Nanobody variants against rhodanese

Target, rhodanese from Pseudomonadota: MKALALALCLIAGTVWAEGAPSPDANAASPPAAPVAEPEGFRSDPYNAPVPPTLTGAEVIDTAQALAFHDQGMPFVDVYPRQLRPDNLPEHTVWRPEPHLTIPDSIWLWNTGYDKLNRAETARLEDGLKQVTKGDLAQPFVIFCRANCWMSWNAGKRAVALGYTKVYWYPLGTDGWEAAGRELVRATVVAR

Starting nanobody, numbered sequentially along the chain: QVQLQESGGGLVQPGGSLRLSCAASGGTFSNSLVSWVRQAPGEGREWVSSILWDGRVKFYADSVKGRFTIARDNVKNTLYLLMDSLKSDDTAVYYCAKRSLWDGDSRRYHWGQGTQVTVSS

All structures and binding effects here were computed estimates and would need confirming by experiment.

1. Binding was evaluated for Arg107Gln and Tyr109Lys in the binder's CDR3, which together were predicted to neither help nor hurt. Gln107 gave up salt bridges to target Asp174 and Glu177, while Lys109 replaced a hydrogen bond to Glu177 with a salt bridge. The pose shifted, and the new charge may have offset the lost one. The starting design remained the current lead.

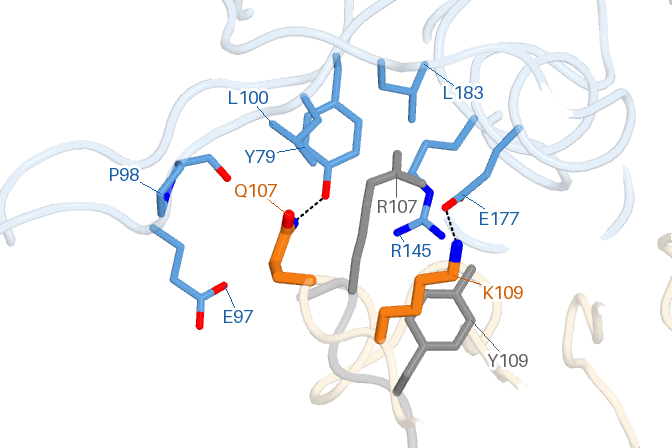
Arg107Gln and Tyr109Lys, with old side chains gray, new ones orange, and target residues including Arg145, Glu177 and Leu183 blue. Dashes in these pictures mark polar contacts in a single prediction; a bond that most other predictions lack is treated as absent in the text.

2. The CDR3 variant with Ser100Asn and Trp102Asp looked like a better predicted binder than the current lead. Asn100 only grazed target Arg145, and Asp102 kept little of tryptophan's packing against target Asn47. In the shifted pose, however, Arg145 gained a salt bridge from binder Asp103 and a hydrogen bond from the Leu101 backbone. A more acidic loop may have suited this basic residue. Both swaps were carried forward.

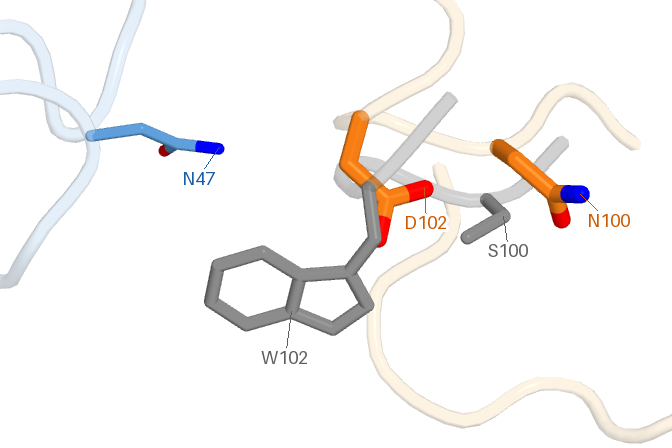
Trp102Asp and Ser100Asn with target Asn47.

3. My guess from the modelling was that Ser30Asp in CDR1 and Asp103Ser in CDR3 left binding about unchanged. Position 30 had no stable contact either way. Ser103 traded the salt bridge to target Arg145 for a backbone hydrogen bond to target Tyr79, and binder Lys58 paired with target Asp24, possibly compensating. Neither swap was kept.

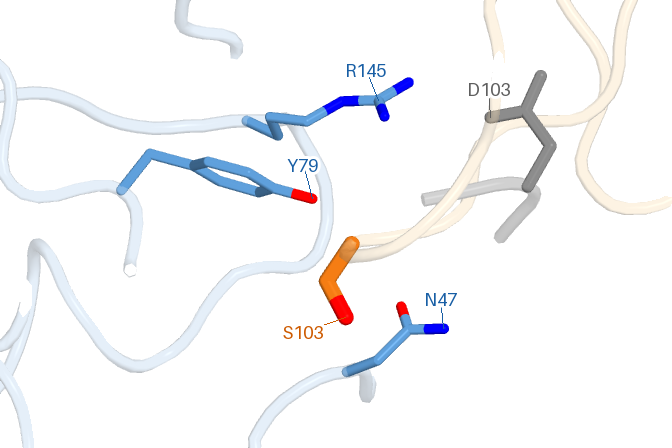
Asp103Ser with target Asn47, Tyr79 and Arg145, the old binder overlaid on the new pose.

4. Variant: Arg99Phe and Leu101Thr in CDR3; predicted classification: strongly affinity-reducing. Arg99 had bridged target Asp174 and Glu177, and Leu101 had rested against Asp174. The variant could not be placed reliably, plausibly because phenylalanine offered no charge to that acidic pair, though either swap could have contributed. The current lead stood.

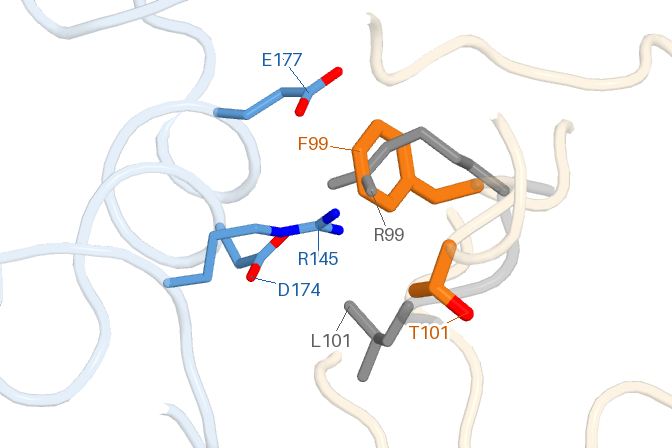
Arg99Phe and Leu101Thr overlaid on the earlier pose, with target Arg145, Asp174 and Glu177.

5. Binding was modelled for Ser106Thr and Arg107Lys in CDR3, which hurt it greatly. Thr106 gained a hydrogen bond to target Glu97. Lys107 kept both salt bridges but lost arginine's hydrogen bond to target Thr173 and its packing against target Leu100 and Leu183. The pose moved, and binder Asp103 lost its salt bridge. Preserving charge apparently was not enough, and both swaps were dropped.

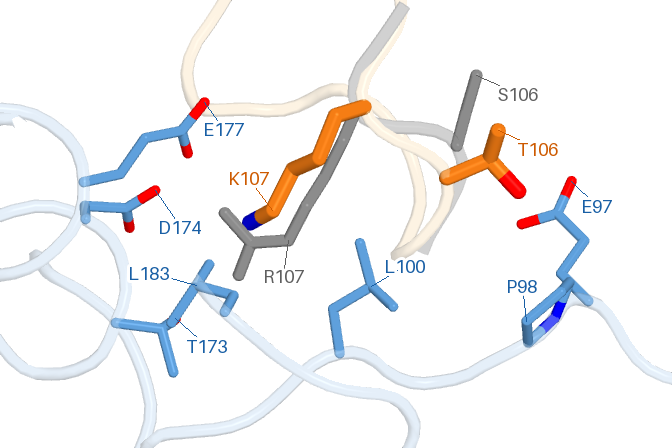
Arg107Lys and Ser106Thr with target Glu97, Thr173, Asp174, Glu177 and Leu183.

6. The variant with Ser50Pro in CDR2 and Leu101Phe and Ser106Tyr in CDR3 looked like a far worse predicted binder than the current lead. No dependable pose emerged. Proline lacked the hydroxyl for Ser50's hydrogen bond to the backbone of target Ala178, and the two new rings may have crowded CDR3. None was kept.

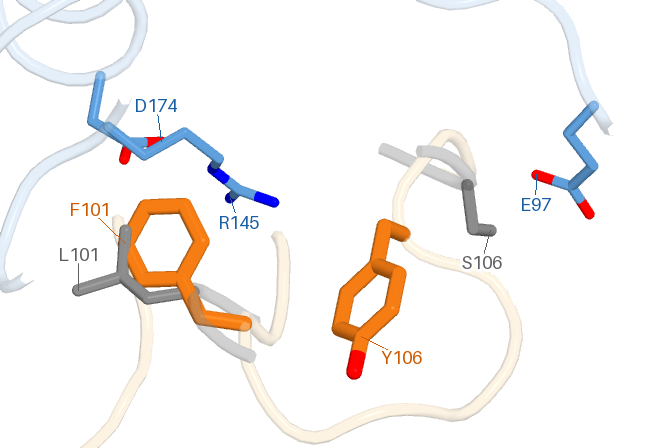
Ser106Tyr and Leu101Phe overlaid on the earlier pose, with target Glu97, Arg145 and Asp174.

7. My reading of the prediction was that Trp53Met and Phe59Met in CDR2, with Leu101Lys in CDR3, weakened binding sharply. Met53 only brushed target Ala146 and Leu171, where tryptophan had packed, while Met59 still reached target Thr62, Ala178 and Ala179. Lys101 hydrogen-bonded to the Ala146 backbone but lost leucine's contacts with target Arg145 and Asp174. The flexible replacements may have fitted less snugly, and all were discarded.

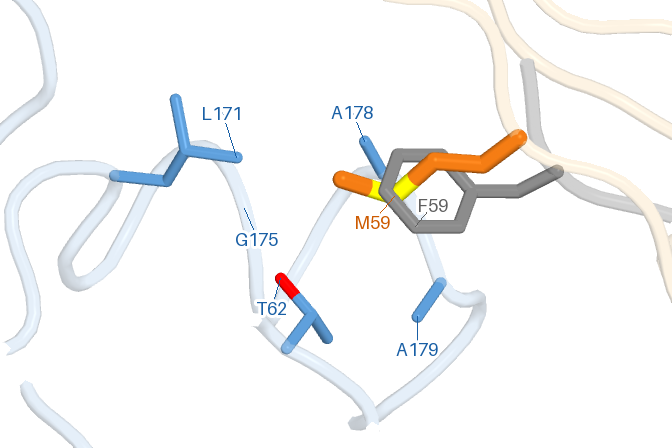
Phe59Met with target Thr62, Gly175, Ala178 and Ala179.

8. Variant: Arg99Asn, Ser106Asn and Arg107His in CDR3; predicted classification: strongly affinity-reducing. Ser106 had contributed little contact, but both arginines had paired with target Asp174 and Glu177. Shorter, largely neutral side chains probably could not replace them, and the binder's placement became uncertain. The current lead was retained.

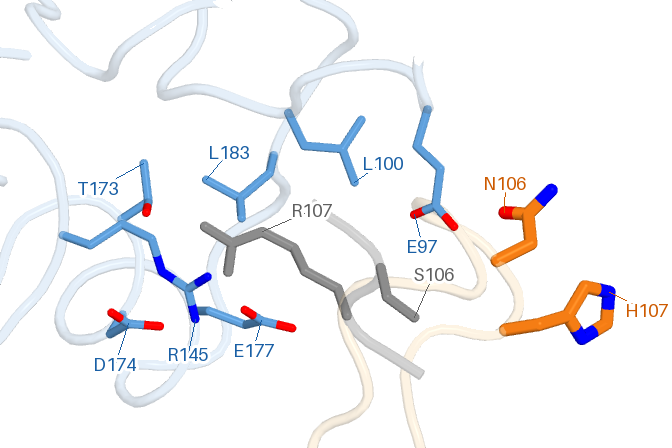
Arg107His and Ser106Asn overlaid on the earlier pose, with target Glu97, Thr173, Asp174 and Glu177.

9. Binding was computed for Arg56Lys in CDR2 with Asp102Asn and Gly104Tyr in CDR3, which neither helped nor hurt. Positions 56 and 102 made marginal contacts at most, before or after. Tyr104 exchanged glycine's backbone hydrogen bond to target Arg145 for light contacts around target Tyr79, and binder Asp103 lost its salt bridge as the pose shifted. Those two links to Arg145 therefore seemed dispensable. The swaps were not kept.

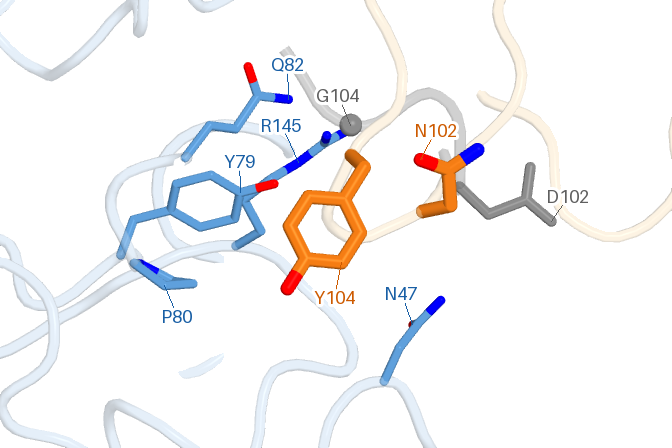
Gly104Tyr and Asp102Asn with target Asn47, Tyr79, Pro80, Gln82 and Arg145.

10. The variant with Asn31Asp in CDR1, Arg56Gly in CDR2 and Ser106Asp in CDR3 looked like a better predicted binder than the current lead. None of the new residues touched the target consistently. The pose shifted, with binder Leu52 gaining target Ala178 and binder Trp53 losing its packing. The contacts did not explain the gain. All three swaps were carried forward.

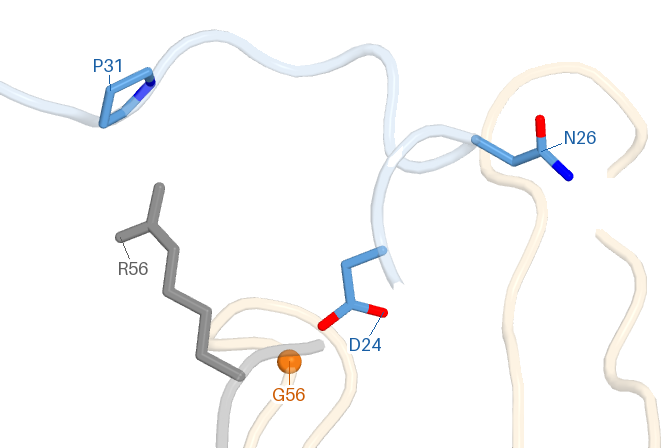
Arg56Gly with target Asp24, Asn26 and Pro31.

11. My guess from the modelling was that Gly55Leu in CDR2 and Tyr109Arg in CDR3 strengthened binding. Leu55 lightly touched target Asn147 and Leu171, where glycine had made no lasting contact. Arg109 turned a hydrogen bond to target Glu177 into a salt bridge, placing a third arginine at that acid. Either change might have helped, and both entered the current lead.

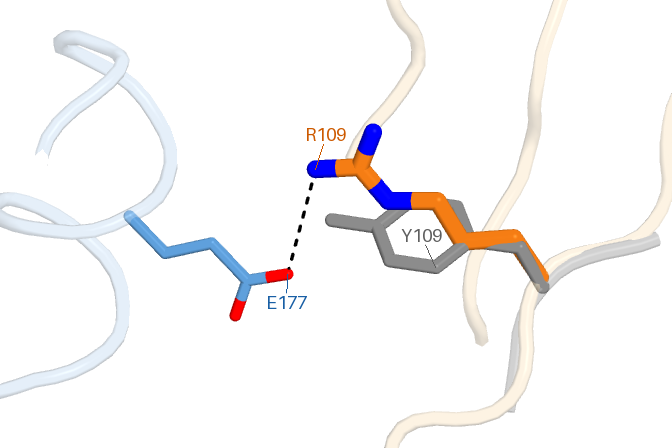
Tyr109Arg with target Glu177.

12. Variant: Leu52Ile in CDR2, with Arg99Tyr and Asp105Arg in CDR3; predicted classification: strongly affinity-reducing. In an altered pose, Ile52 still lay against target Ala178. Tyr99 hydrogen-bonded to target Glu177 but could not supply arginine's two salt bridges, and Arg105 lost aspartate's contacts with target Pro98 and His99. These losses apparently outweighed a new salt bridge from binder Asp31 to target Arg145. The swaps were dropped.

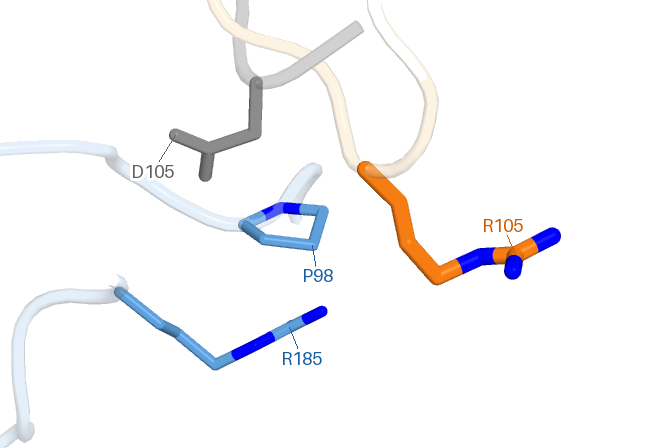
Asp105Arg with target Pro98 and Arg185, the old binder overlaid on the new pose.

13. Binding was evaluated for Ser50Arg in CDR2 with Arg99Leu and Arg109Thr in CDR3, which were predicted to hurt it severely. No reliable complex was obtained. The CDR3 swaps removed two positive partners of target Glu177, while arginine may have been too large for serine's place against target Ala178. The current lead stood.

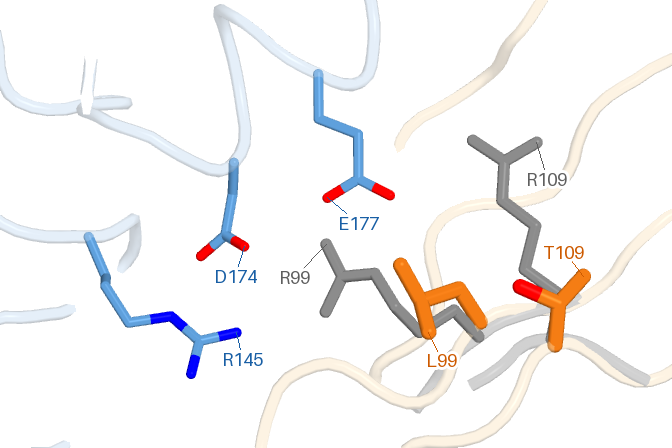
Arg99Leu and Arg109Thr overlaid on the earlier pose, with target Arg145, Asp174 and Glu177.

14. The CDR3 variant with Arg99His and Arg107Phe looked like a far worse predicted binder than the current lead. Rings replaced both arginines that had bridged target Asp174 and Glu177, and the pose was unresolved. Binder Arg109 seemingly could not hold the acidic pair alone. Neither swap was kept.

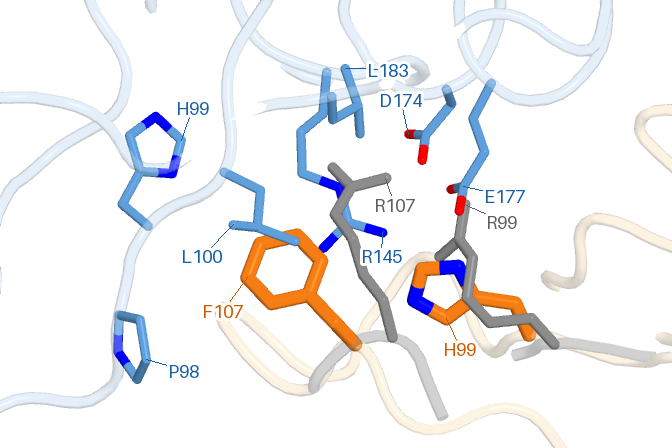
Arg107Phe and Arg99His with target Leu100, Arg145, Asp174, Glu177 and Leu183.

15. My reading of the prediction was that Leu33Tyr in CDR1 and Arg99Gln in CDR3 weakened binding greatly. The variant had no trustworthy pose. Glutamine lacked the charge for Arg99's salt bridges, and tyrosine may have overfilled the spot where Leu33 met target Glu177 and Ala178. Both were discarded.

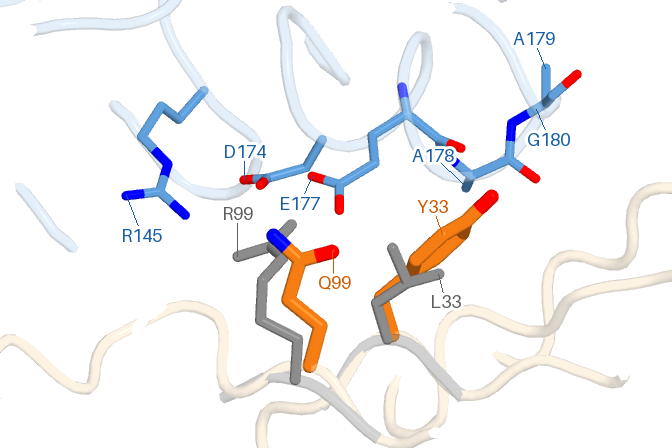
Leu33Tyr and Arg99Gln overlaid on the earlier pose, with target Asp174, Glu177 and Ala178.

16. Variant: Lys58Asn in CDR2 and Arg109Tyr in CDR3; predicted classification: affinity-neutral. Asn58 lost the salt bridge to target Asp24, and Tyr109 returned to hydrogen bonding and packing with target Glu177. Neither salt bridge seemed essential, which cautioned against crediting Arg109 alone for variant 11. The current lead kept Lys58 and Arg109.

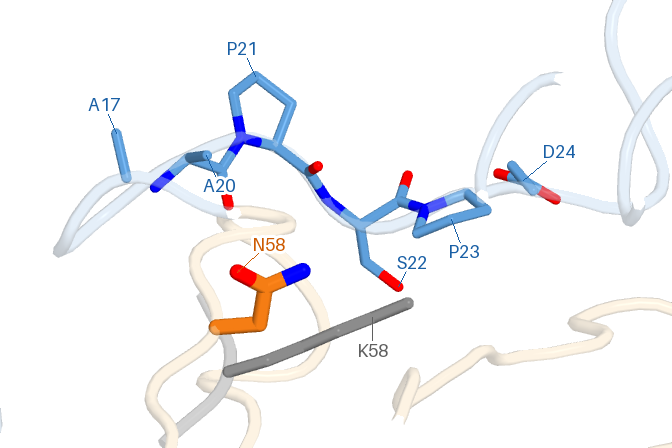
Lys58Asn with target Pro21, Ser22, Pro23 and Asp24.

17. My guess from the modelling was that Phe59Ser in CDR2 and Asp102Tyr in CDR3 weakened binding. Phe59 had covered target Thr62, Ala178 and Ala179, whereas serine scarcely reached the alanines. Tyr102 packed against target Asn47 instead of hydrogen bonding to it. Lost nonpolar contact was a plausible cause, though the swaps were not separated. Neither was kept.

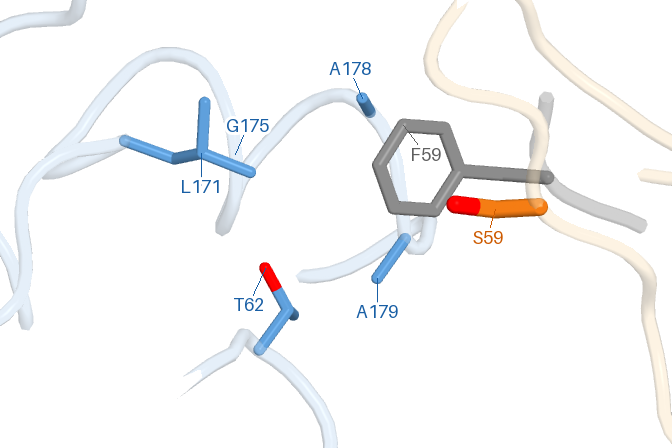
Phe59Ser with target Thr62, Ala178 and Ala179.

The best design overall was variant 11, carrying Asn31Asp, Gly55Leu, Arg56Gly, Ser100Asn, Trp102Asp, Ser106Asp and Tyr109Arg. It was predicted to bind far better than the start, with a confidently modelled interface.

Final sequence: QVQLQESGGGLVQPGGSLRLSCAASGGTFSDSLVSWVRQAPGEGREWVSSILWDLGVKFYADSVKGRFTIARDNVKNTLYLLMDSLKSDDTAVYYCAKRNLDDGDDRRRHWGQGTQVTVSS

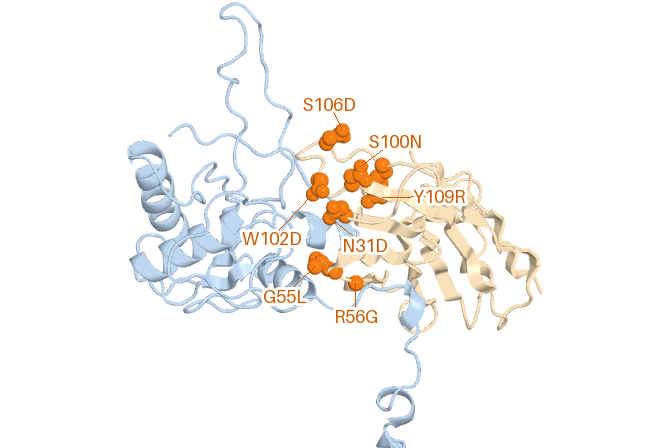
The final complex, with the target pale blue, the binder pale orange and side chains that differ from the start as orange spheres.

For this target, the predictions favored long, positively charged side chains facing its helical Asp174 and Glu177, above all binder Arg99. Every variant replacing it fared far worse, although none changed it alone. Arginine was also the safest choice at 107, where the only tolerated replacement was glutamine alongside Lys109. Position 109 accepted arginine or tyrosine.

Around target Ala178 and Ala179, the predictions favored nonpolar packing from binder Leu33, Trp47, Leu52 and Phe59, with a small hydrogen-bonding serine at 50. In CDR3 they favored keeping Leu101 beside target Arg145 and Asp174, and Asp105 beside target His99. Aspartates at binder positions 31, 102 and 106 accompanied gains. Judging from combined swaps, the changes to avoid were removing the charge at 99, replacing Ser50 or Leu101, and giving up the aromatic ring at 59.